The starting design is a 121-residue nanobody modelled against the chaperone modulatory protein CbpM from Acidocella. All structures and binding effects here are predictions from computer-built interfaces, with nothing measured.

Target (possibly one domain of the protein): MMDFESLHISGLDEAELGGWIEAAWVRARGAQGAWQFEAVDVARIRLIQTLRHDLEIGEAAMPVVLSLLDQLYELRRNAAKLNAALASLPPEAREAILDKLNK

Starting nanobody: QVQLVESGGGLVQPGGSLRLSCAASGIDIRYNHVGWYRQAPGKQRELVARSFVDGRLKYADSVKGRFTISRDNDKSTVYLQMNSLKPEDTAVYYCNIIILPQEVPELIHSWGQGTQVTVSS

Structure prediction before any mutation:
Amino acid sequence: MMDFESLHISGLDEAELGGWIEAAWVRARGAQGAWQFEAVDVARIRLIQTLRHDLEIGEAAMPVVLSLLDQLYELRRNAAKLNAALASLPPEAREAILDKLNK
Amino acid sequence: QVQLVESGGGLVQPGGSLRLSCAASGIDIRYNHVGWYRQAPGKQRELVARSFVDGRLKYADSVKGRFTISRDNDKSTVYLQMNSLKPEDTAVYYCNIIILPQEVPELIHSWGQGTQVTVSS
């Protein structure tokens, strides 16, 4: 678990981070002034910071951008599972499925 | 795998010019924000210039009007034209691309190894 001071993220304002947590863009344990983050939540904070400050995505666009990223990576995870399942099939079954997908 | 290779650094007198190049492989720079950072000894790495996907350009105040970032998407190359160089521009210059990896929803900075620029009389 990491607290706000341990994050060492340049330009990150604790009040701004509190707003992200309130908007459910990132989750945290604890309460304002004493937030605790797991590694996956720290990665989410870095993502939001890069979007907001390096790429200059506007605050109003953030819910849409984050929703699209969440949907994209869910689809990517599902596609990876499907590819693994296809790779475990006999070649004839795999070819039959691939043929149906192409036409 | 993204690889960035900078070139064009060297020793130059104040007032001189250099053109840095960055060859990118393993990525289509057309769809990526690209940039240049620099790091002088004992200082933090700082943004020099960024070229956004939407066409916006951003420059550090200390280089505005003297440096120009550009790119050639077909050659997968990013450039930094540095004019009117000053001793305070002495640093290692790094090419940068912010990428979205396939497996995780994280934006990460990809860096080259850097090229030294030294401005001294």
């Amino acid at each position: 678990m990491m607290d706000f001071e341990s994050l060492h993220i340049s330009g990150l304002d604790e009040a701004e981070l509190g707003g992200w947590i309130e908007a459910a863009w990132v989750r945290a344990r604890g309460a304002q002034g004493a937030w605790q983050f797991e590694a996956v939540d720290v990665a989410r904070i870095r993502l939001i910071q890069t979007l907001r400050h390096d790429l200059e995505i506007g605050e109003a666009a953030m819910p849409v951008v984050l929703s699209l990223l969440d949907q994209l990576y869910e689809l990517r995870r599902n596609a990876a599972k499907l590819n693994a399942a296809l790779a475990s099939l006999p070649p004839e079954a795999r070819e039959a499925i691939l043929d149906k997908l192409n036409k | 795998q993204v690889q960035l290779v900078e070139s064009g650094g060297g020793l130059v007198q104040p007032g001189g010019s250099l053109r840095l190049s960055c060859a990118a492989s393993g990525i289509d720079i057309r769809y990526n924000h690209v940039g240049w950072y620099r790091q002088a000894p004992g200082k933090q790495r700082e943004l020099v210039a960024r070229s956004f996907v939407d066409g916006r350009l951003k420059y550090a105040d200390s280089v505005k009007g003297r440096f120009t970032i550009s790119r050639d998407n077909d050659k997968s190359t990013v450039y930094l034209q540095m004019n009117s160089l000053k001793p305070e521009d002495t640093a290692v210059y790094y090419c940068n691309i912010i990428i979205l990896p396939q497996e995780v929803p994280e934006l990460i900075h990809s860096w080259g190894q850097g090229t030294q620029v030294t401005v001294s009389s």

Numbering is sequential along each chain, with no antibody scheme applied. The binder's CDR3 lies along the target's helices. Its Leu107 rests against target Leu47, Thr50 and Leu51, Leu100 against Leu69 and Tyr73, Pro105 against Tyr73, and Glu106 against Ala43. The backbone of binder residues 101, 102 and 104 hydrogen-bonds to target Tyr73 and Arg76, and binder His109 hydrogen-bonds to target Asp54.

Next to this is a target loop carrying Leu55 and Glu56. Binder His33, Phe52 and Ile98 surround the leucine, while Arg56 and Lys58 of CDR2 form salt bridges with the glutamate. Binder Arg50 hydrogen-bonds to the backbone of target Asp54.

## Trial 1: position 107

Checked in silico, Leu107→Tyr looks like a plain downgrade. The leucine sits against target Leu47, Thr50 and Leu51, whereas the tyrosine finds no lasting contact. Binder Pro101 also loses its backbone hydrogen bond to target Tyr73. A polar hydroxyl may be hard to accommodate in this mostly greasy patch. The starting design remains the running best.

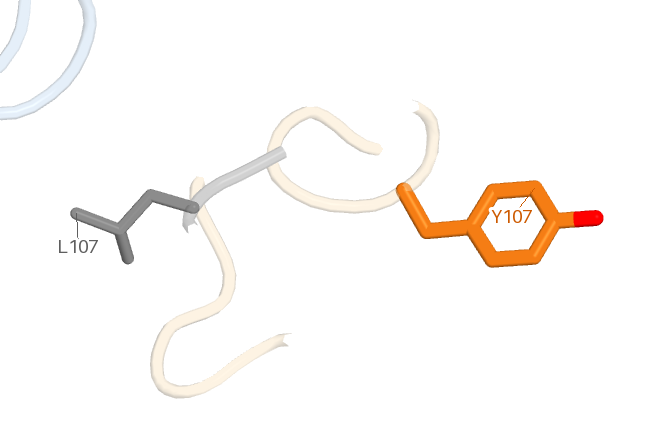
Leu107→Tyr, with the old binder laid onto the new pose, the old side chain gray and the new one orange; target residues, blue in these close-ups, are too distant to be drawn. Dashes in these pictures mark polar contacts in a single prediction; the text follows the consensus of the predictions, so the two can differ.

## Trial 2: positions 56 and 105

Per the model, Arg56→Glu/Pro105→Glu probably impairs recognition of the target severely. No reliable pose emerges, so there are no new contacts to read. The first mutation turns the salt-bridge partner of target Glu56 into a like charge, and the second replaces a ring resting on target Tyr73 with a carboxylate. Either could be responsible, and both are dropped.

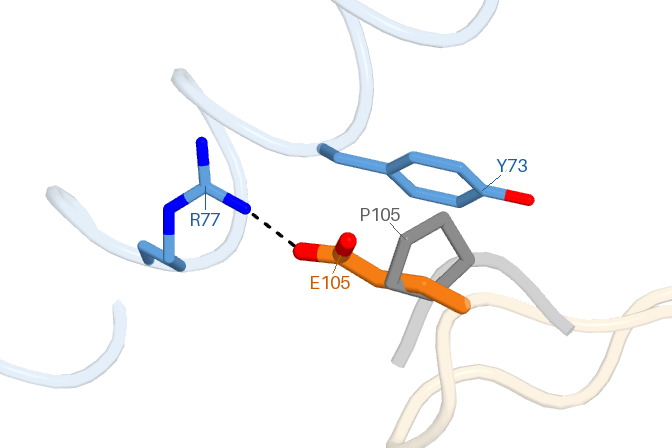
Pro105→Glu, with target Tyr73 and Arg77.

## Trial 3: position 106

Glu106→Met is worth a look, because it hardly moves predicted binding. The glutamate leans on target Ala43, and the methionine only grazes Ala43 and Leu47. The charge seems dispensable, but a flexible hydrophobic chain finds little extra to hold. Glu106 stays.

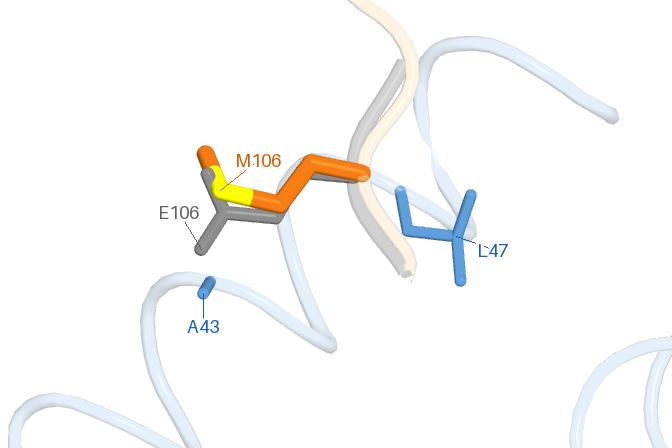
Glu106→Met, with target Ala43 and Leu47.

## Trial 4: positions 56 and 106

If the binder is given Arg56→Asn/Glu106→Phe, it is expected to bind much worse. Again the model cannot settle on a pose. Asparagine is short and neutral, so it cannot recreate the salt bridge to target Glu56, and phenylalanine adds bulk beside target Ala43. Losing Arg56 is the common thread with trial 2, though neither trial isolates it. Neither mutation is kept.

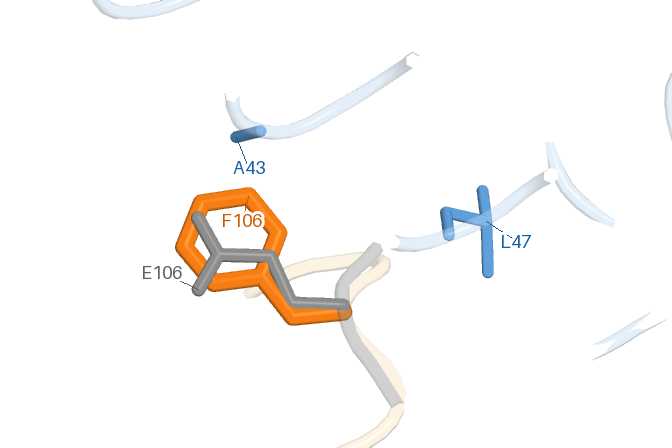
Glu106→Phe, with target Ala43 and Leu47.

## Trial 5: positions 98 and 107

If you make Ile98→Leu/Leu107→Ser in this binder, predicted binding falls sharply, and the placement becomes uncertain. Both original residues meet hydrophobic target surface, Ile98 at Leu55 and Leu107 around Leu47 and Leu51. A small, polar serine looks the more disruptive change, although shifting the branch point at 98 could also matter. The starting design stands.

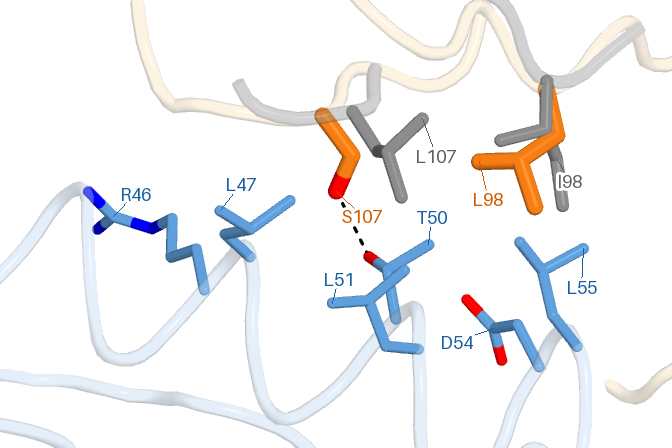
Ile98→Leu/Leu107→Ser, with target Arg46, Leu47, Thr50, Leu51, Asp54 and Leu55.

## Trial 6: position 101

Run in silico, Pro101→Ala looks like a clear upgrade. Alanine keeps the proline's backbone hydrogen bonds to target Tyr73 and Arg76, and neighbouring Gln102 stops leaning on Arg76, so the contacts don't explain the gain. Removing the proline ring may let CDR3 adopt its bound shape with less strain. This becomes the running best.

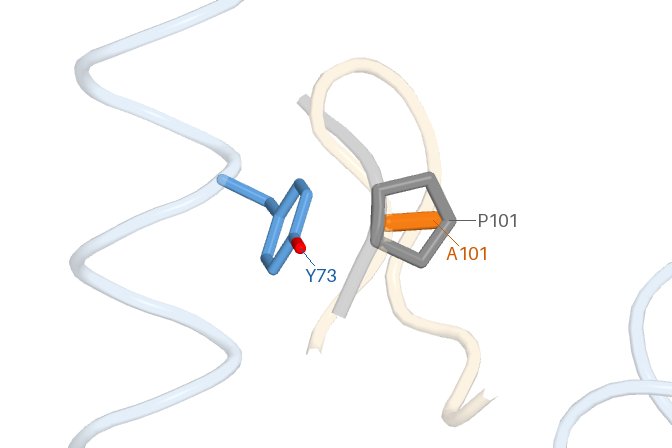
Pro101→Ala, with target Tyr73.

## Trial 7: positions 33 and 102

According to the model, His33→Ala/Gln102→Glu probably enhances recognition of the target. In CDR1, the histidine's contact with target Leu55 shrinks to a light touch. In CDR3, glutamate keeps the backbone hydrogen bond to target Arg76. A negative charge near that arginine could help, but no salt bridge appears, and the gain can't be assigned to either mutation. Both join Ala101 in the running best.

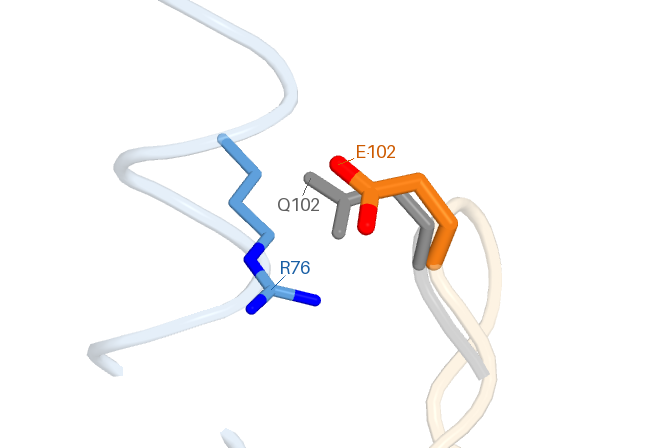
Gln102→Glu, with target Arg76.

## Trial 8: positions 106 and 109

Glu106→Tyr/His109→Ala is worth a look, because it greatly impairs predicted binding. Tyrosine settles against target Ala43, which the glutamate only brushes in the running best. Alanine gives up the histidine's hydrogen bond to target Asp54 and makes no dependable contact. That lost bond may contribute, but so may a bulky ring at 106, as in trial 4. Both mutations are discarded.

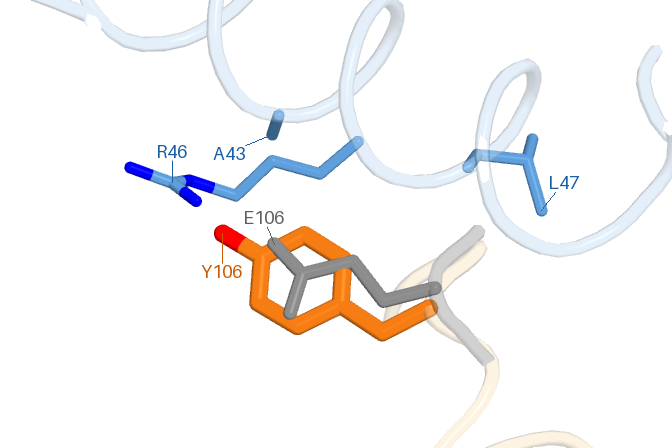
Glu106→Tyr, with target Ala43, Arg46 and Leu47.

## Trial 9: positions 52 and 101

Given Phe52→Tyr/Ala101→Trp, the binder is predicted to bind worse. Tyr52 stays on target Leu55 and adds a hydrogen bond to the Asp54 backbone, but loses contact with target Glu56. Trp101 lies against target Arg76 and keeps its backbone bond there, while losing the one to Tyr73.

Binder Leu100 also moves from target Leu69 and Tyr73 to Leu51 and Leu55, and Glu102 lets go of Arg76. CDR3 appears to have shifted, perhaps to make room for the tryptophan. The running best is unchanged.

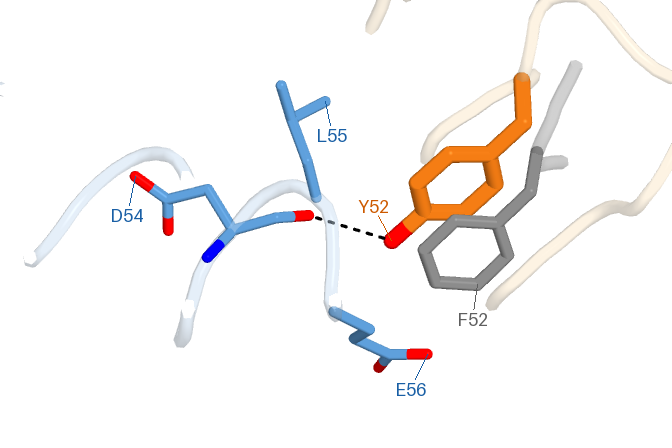
Phe52→Tyr, with target Asp54, Leu55 and Glu56.

## Trial 10: positions 102 and 107

Make Glu102→Pro/Leu107→Gln, and computed binding goes down a long way. Proline preserves the backbone hydrogen bond to target Arg76, but glutamine fails to engage the Leu47, Thr50 and Leu51 patch. Binder Leu100 and Ala101 also lose their hold on target Tyr73. This fits a dislike of polar groups at 107, though a stiffer loop could share the blame. Neither mutation carries forward.

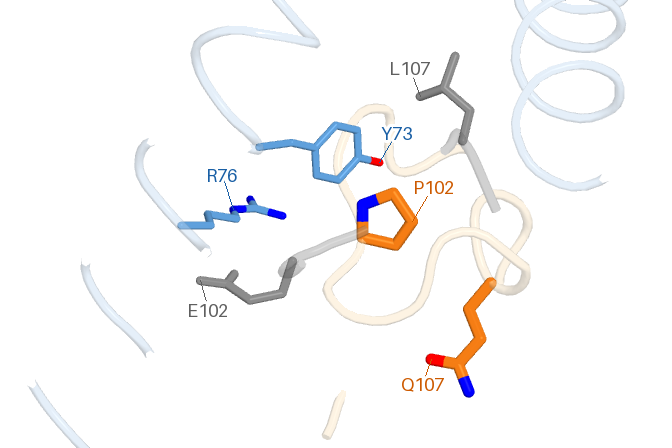
Glu102→Pro/Leu107→Gln, with the old binder laid onto the new pose and target Tyr73 and Arg76 drawn.

## Trial 11: position 109

Tested in silico, His109→Arg looks like a wash. The hydrogen bond to target Asp54 becomes a salt bridge. That sounds stronger, but pairing charges means stripping water from them and restraining a long side chain, which may cancel the benefit. His109 stays.

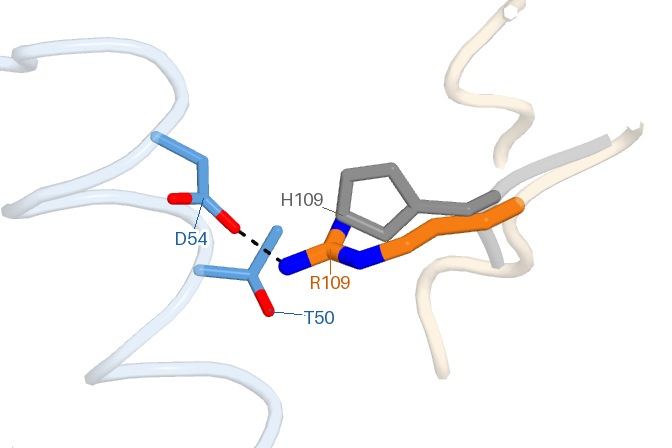
His109→Arg, with target Thr50 and Asp54.

## Trial 12: positions 50 and 107

Per the model, Arg50→Gln/Leu107→Trp probably weakens recognition a great deal. The shorter glutamine loses the hydrogen bond from CDR2 to the backbone of target Asp54. Tryptophan keeps the leucine's contacts with target Leu47, Thr50 and Leu51 and extends to Leu55. The lost bond is the visible cost, but the large indole may also fit poorly. The pair is rejected.

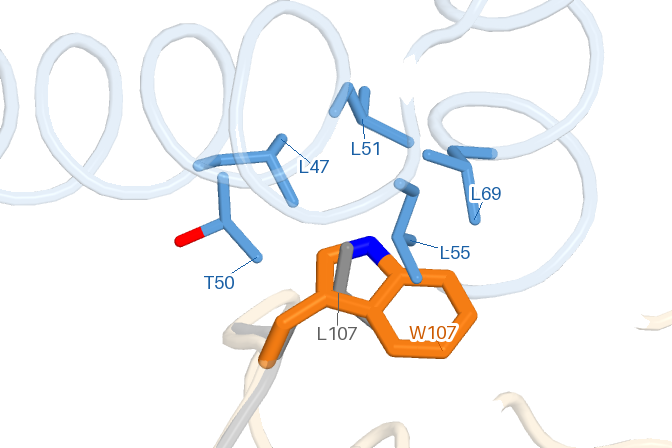
Leu107→Trp, with target Leu47, Thr50, Leu51, Leu55 and Leu69.

## Trial 13: positions 102 and 107

Glu102→Tyr/Leu107→Phe is worth a look, because it improves predicted binding. Tyr102 keeps the backbone hydrogen bond to target Arg76 and now also lies against that residue, a pairing that suits an aromatic ring and a flat, positive side chain. Phe107 covers target Leu47, Thr50 and Leu51 and reaches Leu55, without the hydroxyl tried in trial 1.

There are costs: binder Leu100 leaves target Leu69, Ala101 loses its bond to Arg76, and His109 loses its bond to Asp54. The added packing presumably outweighs them, though the two mutations' shares are unknown. Both enter the running best.

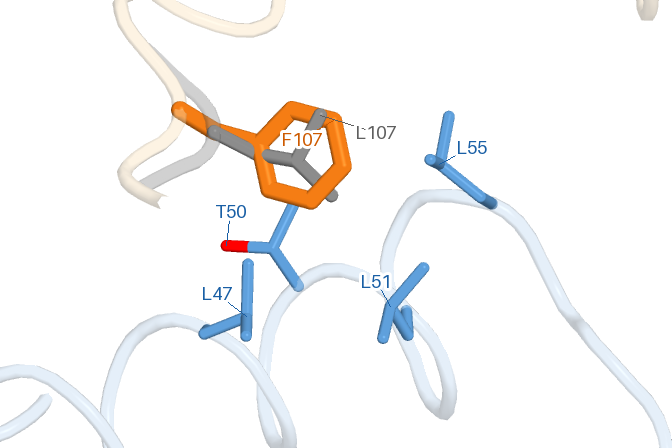
Leu107→Phe, with target Leu47, Thr50, Leu51 and Leu55.

## Trial 14: position 109

If the binder is given His109→Asn, it is expected to bind about the same. In the running best the histidine only skims target Asp54, and asparagine makes no persistent contact. With the hydrogen bond already gone, there seems little to lose. His109 is retained.

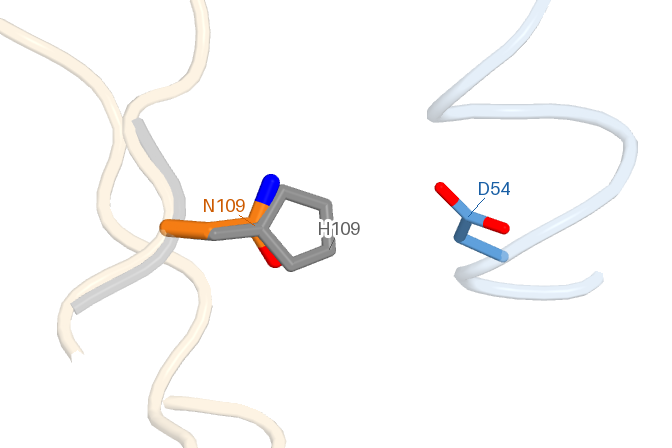
His109→Asn, with target Asp54.

## Trial 15: positions 56 and 103

If you make Arg56→His/Glu103→Pro, predicted binding drops steeply. The arginine forms a salt bridge with target Glu56 and a hydrogen bond to the Leu55 backbone, while the shorter, mostly neutral histidine scarcely reaches the glutamate.

Position 103 only grazes target Tyr73 before and after. However, binder Tyr102 and Val104 lose their backbone bonds to target Arg76 and Tyr73, so proline may be distorting the loop. A new Tyr102 contact with Tyr73 and a restored His109 bond to Asp54 don't compensate, and both mutations are dropped.

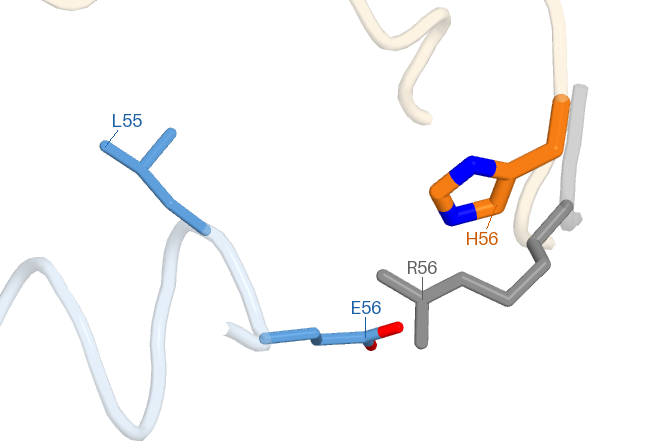
Arg56→His, with target Leu55 and Glu56.

## Trial 16: positions 100 and 103

Checked in silico, Leu100→Arg/Glu103→Leu looks like a major downgrade. Arg100 keeps the leucine's contact with target Tyr73 and adds a hydrogen bond, but brings a positive charge close to target Arg76. Leu103 rests against that same target arginine, replacing an acid that was hardly in contact. Charge repulsion is a plausible cause, though it isn't isolated. The running best holds.

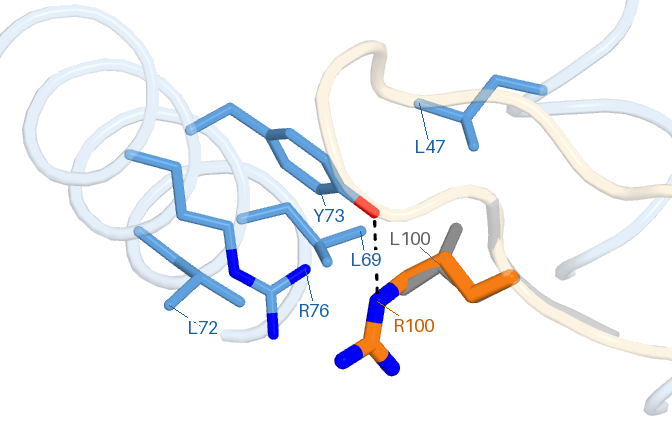
Leu100→Arg, with target Leu47, Leu69, Leu72, Tyr73 and Arg76.

## The overall best

The trial 13 design comes out on top, with a confidently modelled interface and predicted binding far better than the start. Its net mutations are His33→Ala/Pro101→Ala/Gln102→Tyr/Leu107→Phe.

Final sequence: QVQLVESGGGLVQPGGSLRLSCAASGIDIRYNAVGWYRQAPGKQRELVARSFVDGRLKYADSVKGRFTISRDNDKSTVYLQMNSLKPEDTAVYYCNIIILAYEVPEFIHSWGQGTQVTVSS

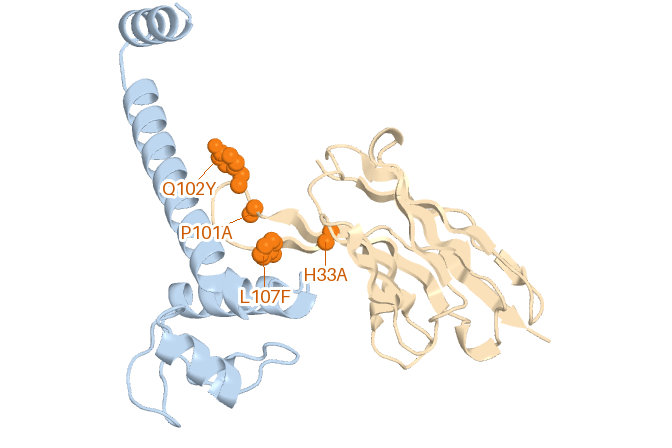
The whole final complex, with the target pale blue, the binder pale orange and the side chains that differ from the start as orange spheres.

## What this target wants

Over target Leu47, Thr50, Leu51 and Leu55, the predictions favor nonpolar side chains: leucine or phenylalanine at binder 107, supported by Ile98 and Phe52. Around target Tyr73 and Arg76, they favor a CDR3 that keeps its backbone hydrogen bonds, with Leu100, a small Ala101, an aromatic Tyr102 and Pro105. Alanine at 101 is the only gain traced to a single mutation.

At the target's Asp54 to Glu56 stretch, the favored designs keep long, positive side chains at binder 50, 56 and 58. Every replacement of Arg50 or Arg56 fares much worse in the model, though always alongside another mutation, and Lys58 is untested. Methionine at 106 and arginine or asparagine at 109 make little predicted difference.

The predictions argue against polar groups at binder 107. More tentatively, since these changes come only in pairs, they disfavor large rings at 101 or 106, new prolines at 102 or 103, and a positive charge at 100 beside target Arg76.